# Edits to a minibinder against a Bacillales acyltransferase

The starting design is a helical minibinder of 79 residues that lays its second and third helices against 1-acyl-sn-glycerol-3-phosphate acyltransferase from Bacillales. All structures and binding outcomes described here are computed, and none is measured.

Target sequence: MSLLRTVWWFIFFFGYLLYSLPTLKKLKKLPHTLTEEEKREITHRLPKNWAKNLVQLTRTKVSVSGEDNIPPGPVLLVSNHQGNFDVPILLGYINKPFGFISKIEVKKIPLISRWMEVMECVFLDRTDRRKAIMSIRDGVEKMKAGNSIVLFPEGTRSKGSKMNEFKTGGLRLAIDSKVPIVPIKISGSYVIMEKSKWGFQPGNVSVVIGEPITLPEGKIDSKELAVQLQNVIEQLK

Starting design: MLLMKTMEYIRRMIAINDDNDDEDYQEEVLQRRLDILEELRQWLRRDGGFGGDDDADDIILFFALFIVMFHSVLKAHLQ

On binder helix 2, E23, E27 and D35 form salt bridges with target R157 and K159, K103, and K108, respectively. Binder helix 3 places D55 and D58 beside target R114, then runs its largely nonpolar face along a hydrophobic surface extending from target L21 past F14 and F10 to L3 and W198. Each mutant is made from, and compared with, the best design so far.

## R41E

R41E is predicted to be deleterious and is not kept. The arginine, on helix 2, donates a hydrogen bond to the backbone of target K108, which a glutamate side chain cannot do. The mutant cannot be placed reliably on the target, so this explanation is tentative.

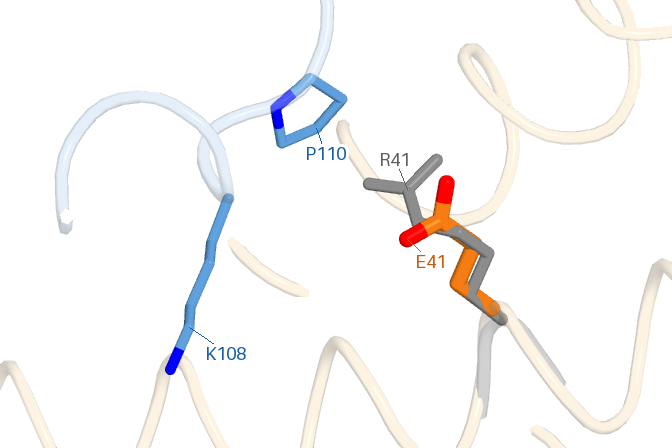
R41E beside target K108 and P110, with the old side chain gray, the new one orange and target residues blue. Only one of the repeated predictions is pictured each time, with dashes for its possible hydrogen bonds; the discussion ignores those that don't recur across predictions.

## V73M and H77I

Together, V73M and H77I are predicted to be neutral. Near the end of helix 3, methionine reaches target V7 as well as F10, while isoleucine keeps target L3 but loses W198. These changes may offset each other, and the starting design stays.

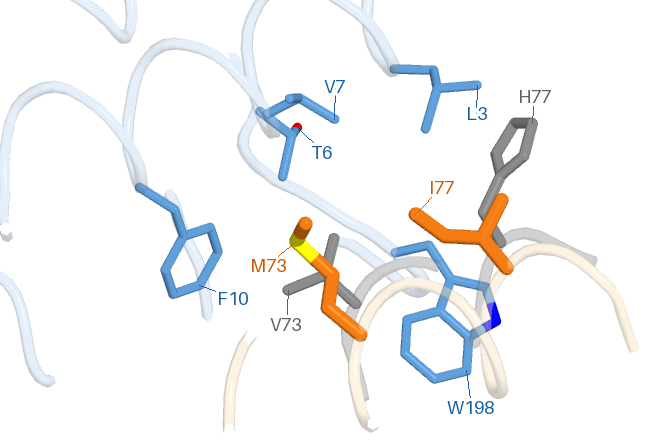
V73M and H77I near target L3, V7, F10 and W198.

## F62T and H77Y

F62T with H77Y gives a large predicted gain and becomes the best design so far. Binder F62 lies against target F14, L17, L18, P110 and L111, whereas threonine retains only L18. Tyrosine keeps the histidine's partners, target L3 and W198. Elsewhere, binder D55 now meets target L21, and binder L65 meets target F14. Removing a bulky ring may let helix 3 settle better, though this mutant alone cannot separate the edits.

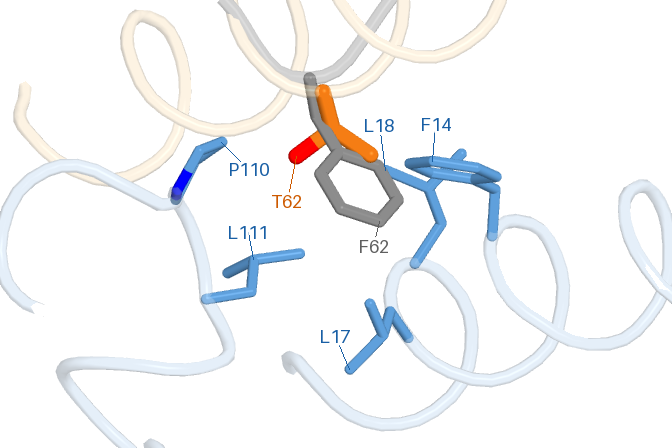
F62T among target F14, L17, L18, P110 and L111.

## E23K, E27R and L65V

The mutant carrying E23K, E27R and L65V is expected to be a weaker binder and is set aside. Position 23 loses its salt bridges to target R157 and K159, and the new arginine brings positive charge close to target K103. Valine keeps target F14 and adds P110, so the charge reversals are the likelier cause.

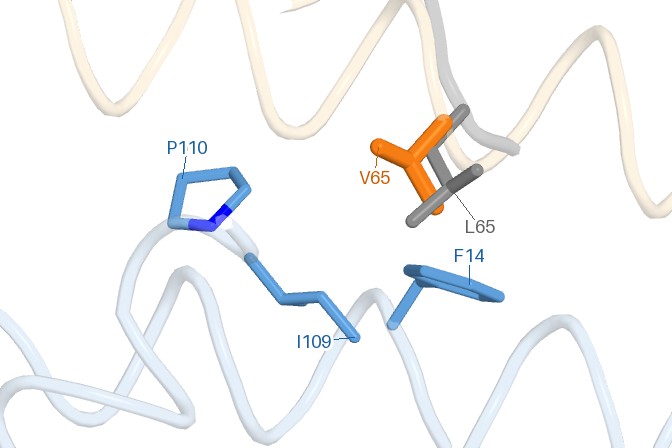
L65V near target F14, I109 and P110.

## F70M

F70M is predicted to be beneficial and is carried forward. At this helix 3 position, phenylalanine touches target V7, while methionine reaches both V7 and F10. Binder M69 also gains target F10, and binder T62 gains target F14. A flexible side chain probably fits this surface more easily than a rigid ring.

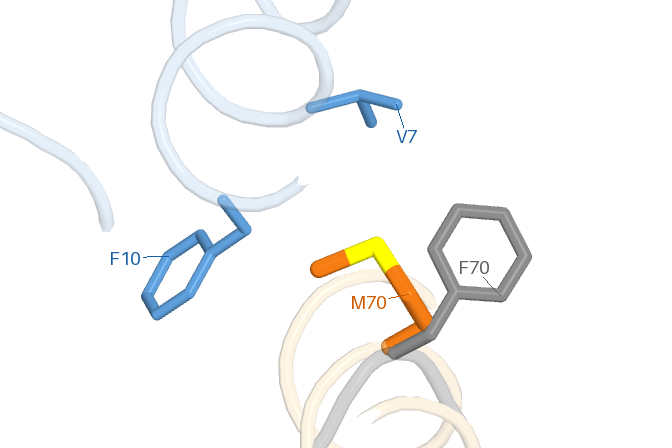
F70M beside target V7 and F10.

## D58A and Y77V

A large predicted loss follows from D58A with Y77V, and neither is kept. Alanine still touches target L111 but gives up P110 and the salt bridge to R114. Valine retains target L3 and W198, which makes the missing carboxylate the more plausible cause.

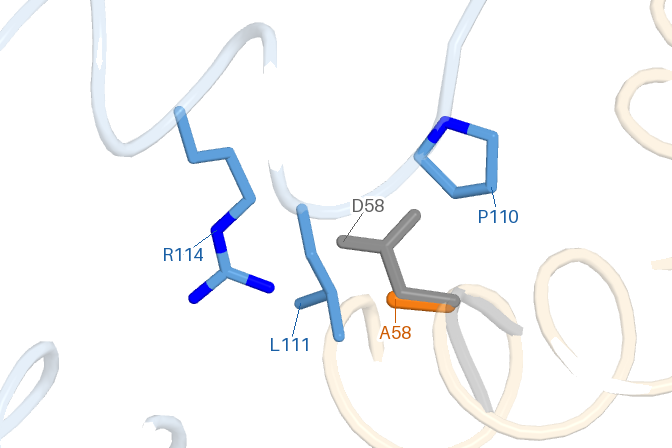
D58A near target P110, L111 and R114.

## L61P

L61P is expected to make a much weaker binder and is dropped. Position 61 still meets target P110, but nearby contacts shift: binder D55 trades its salt bridge from target K25 to K28, and binder I59 and T62 lose target L18 and F14, respectively. Proline lacks the amide hydrogen needed for helical hydrogen bonding and probably distorts helix 3.

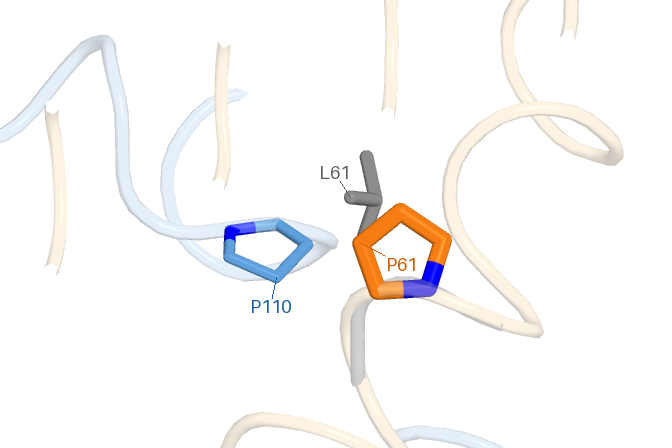
L61P beside target P110.

## E23F and F66V

Combining E23F and F66V is predicted to be strongly deleterious, so the best design so far stands. The new phenylalanine rests against target R157 but cannot form the salt bridges to R157 and K159. On helix 3, the shorter valine keeps target F14 and no longer reaches I11. Either change could contribute.

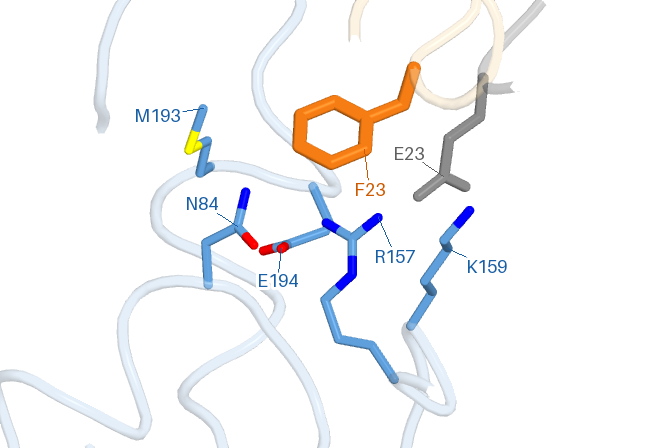
E23F near target R157, K159 and neighbouring residues.

## Y77H

Restoring histidine with Y77H is predicted to be neutral, and tyrosine stays. Both rings contact target L3 and W198. This suggests that the earlier predicted gain from F62T and H77Y comes mainly from the threonine.

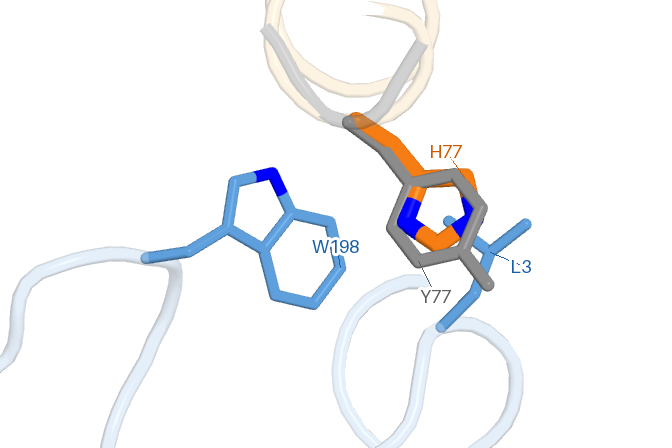
Y77H beside target L3 and W198.

## L34A and V73F

L34A with V73F brings a predicted loss and is not retained. On helix 2, alanine keeps target K108 but loses I109. Phenylalanine extends the reach of position 73 from target F10 to L3, T6 and W198, yet binder M69 and L74 lose target F10 and L3, respectively. The ring may displace its neighbours, or the missing leucine may outweigh the added contacts.

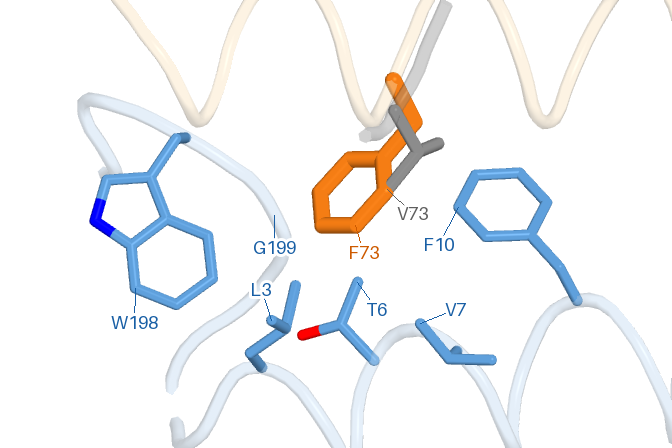
V73F among target L3, T6, F10 and W198.

## D58V and Y77T

With D58V and Y77T, the design is expected to be a much weaker binder, and both edits are discarded. Valine touches target L111 and R114 but has no charge to pair with the arginine, while threonine keeps target L3 and W198. The lost salt bridge is again the likelier cause, although both mutants at position 58 also remove the ring at 77.

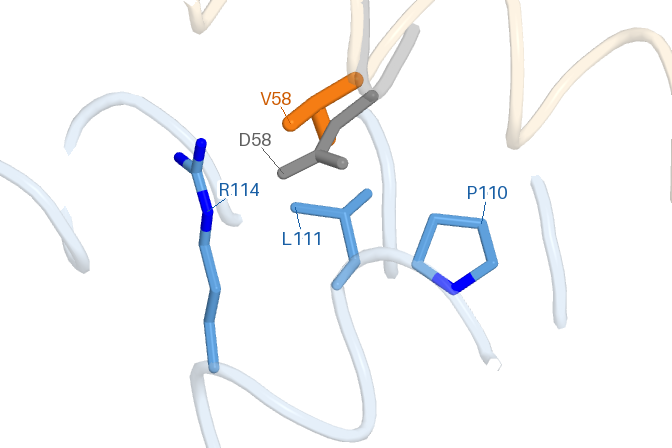
D58V near target P110, L111 and R114.

## R41W, D55Y and L74M

R41W, D55Y and L74M together produce a large predicted loss and are not kept. Tryptophan loses the hydrogen bond to the backbone of target K108 and finds no lasting partner. Tyrosine adds contact with target L24 and a hydrogen bond to K28, but forfeits the salt bridges to K25 and R114. Methionine meets target L3 just as leucine does, so the lost polar interactions probably matter most.

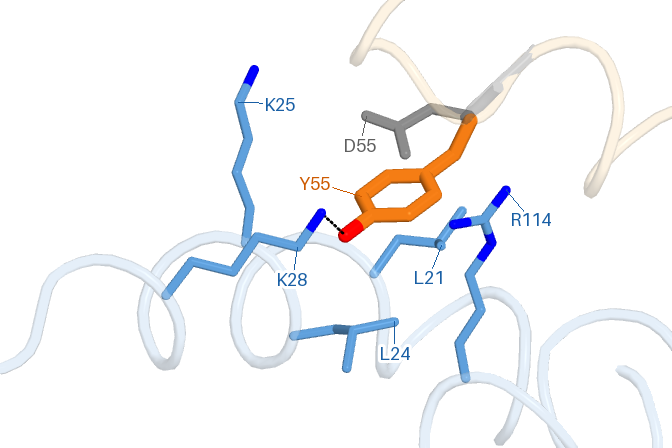
D55Y among target L21, L24, K25, K28 and R114.

## Y77F

Y77F leaves predicted binding about the same, and tyrosine remains. Phenylalanine also lies against target L3 and W198, suggesting that the hydroxyl contributes little.

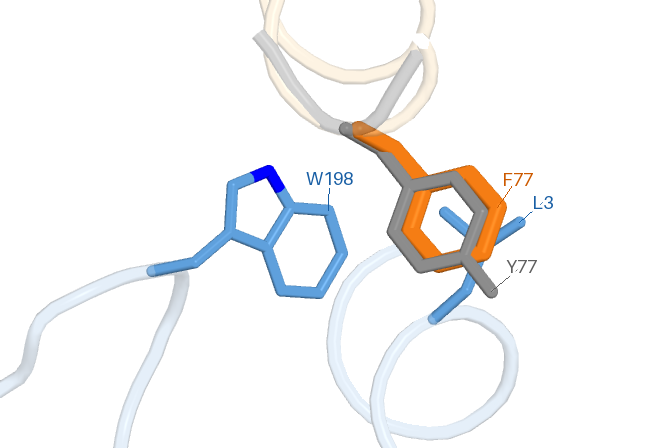
Y77F beside target L3 and W198.

## E23D, Q31F and D54E

The mutant with E23D, Q31F and D54E is expected to be a stronger binder and becomes the best design so far. Aspartate preserves the salt bridges to target R157 and K159. Phenylalanine spans target K103 and E105, where glutamine meets only E105. At position 54, the longer glutamate turns a glancing contact with target R114 into a salt bridge. Binder L37 also gains target P110. Broader packing and the added charge pair may both help.

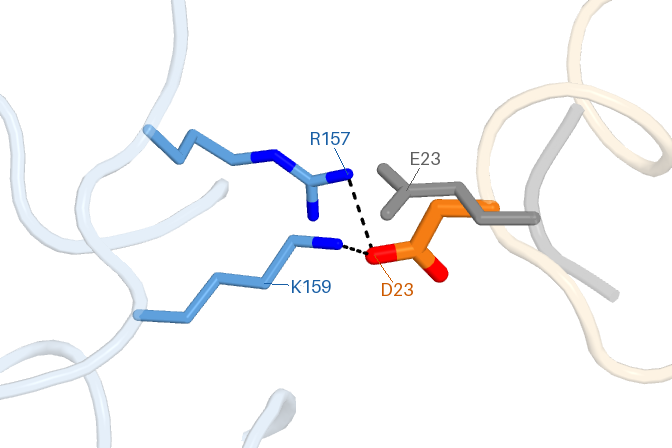
E23D beside target R157 and K159.

## L37S, L61M and Y77F

The combination of L37S, L61M and Y77F is predicted to be strongly deleterious and is dropped. Serine loses the leucine's contact with target P110, and nearby binder R41 loses its hydrogen bond to target K108. Methionine still touches target P110, and phenylalanine keeps target L3 and W198. Since Y77F alone appears neutral, a loosened helix 2 is a plausible cause, though L61M cannot be excluded.

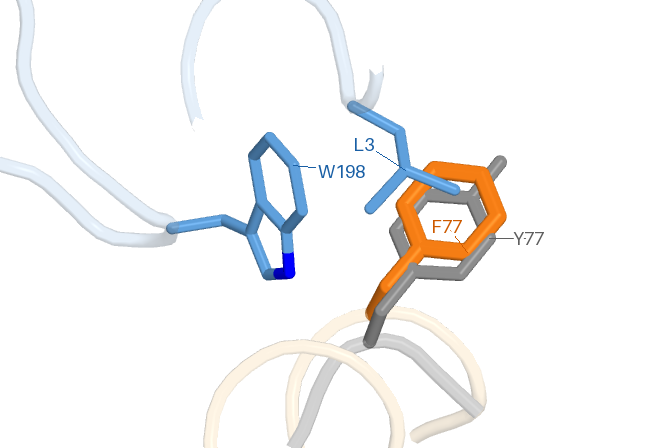
Y77F with target L3 and W198.

## D23E and Y77H

D23E with Y77H is predicted to be neutral and is not adopted. Glutamate pairs with target R157 and K159 as aspartate does, while histidine keeps target L3 but loses W198. Either acid seems to serve at position 23, pointing to Q31F, D54E or both as the source of their mutant's predicted gain.

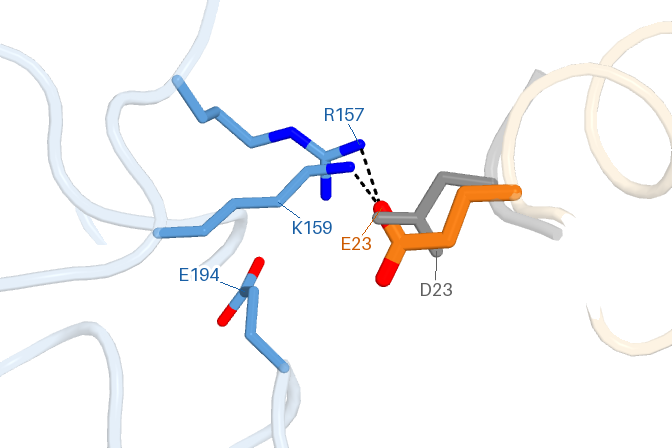
D23E near target R157, K159 and E194.

## F63I

No clear predicted change follows from F63I, so phenylalanine stays. The ring has no persistent target partner, and isoleucine only grazes target L18. This helix 3 position appears peripheral to the interface.

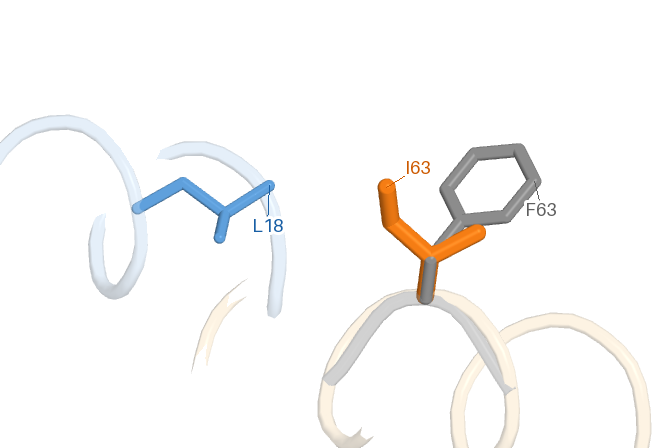
F63I near target L18.

## M69Q and V73I

M69Q and V73I are jointly predicted to be neutral and are not carried forward. Glutamine lies against target F10 and F14 as methionine does, perhaps because their lengths are similar. Isoleucine keeps target F10 and adds T6, without evident benefit.

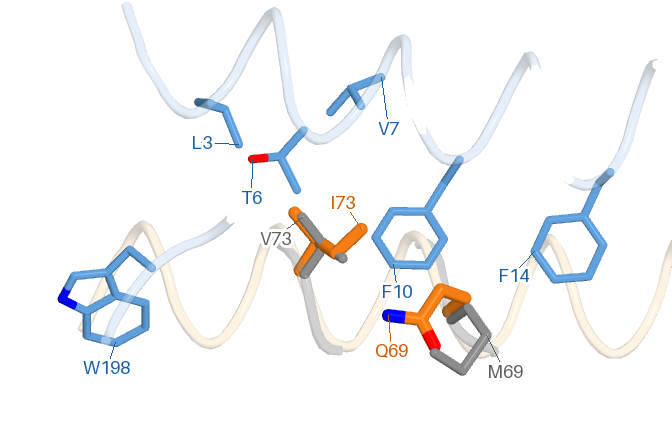
V73I and M69Q near target T6, F10 and F14.

## The final design

The best design overall carries E23D, Q31F, D54E, F62T, F70M and H77Y. It is expected to be a much stronger binder than the starting design, and its interface is modelled with confidence.

Final sequence: MLLMKTMEYIRRMIAINDDNDDDDYQEEVLFRRLDILEELRQWLRRDGGFGGDEDADDIILTFALFIVMMHSVLKAYLQ

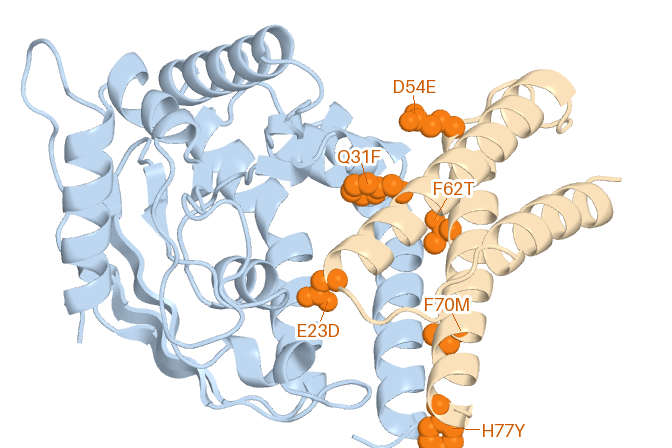
The final complex, with the target pale blue, the binder pale orange and side chains that differ from the start as orange spheres.

## What this target wants from a binder

The predictions favor acidic side chains opposite the target's basic residues: either acid at binder position 23 for target R157 and K159, binder E27 for target K103, and binder E54, D55 and D58 around target R114. They also favor keeping binder R41 for the backbone of target K108, and binder F31, L34 and L37 for packing along target K103 to P110. Much of this evidence comes from combined edits, so individual contributions remain uncertain.

Along the hydrophobic surface, the predictions favor fit over bulk in binder helix 3, with a small threonine at 62, a flexible methionine at 70 and probably a retained phenylalanine at 66. Position 77 accepts tyrosine, phenylalanine or histidine, and positions 63, 69 and 73 tolerate some variation. The predictions argue against proline within helix 3, against removing or reversing the interface charges, and against shortening the contacting leucines of helix 2.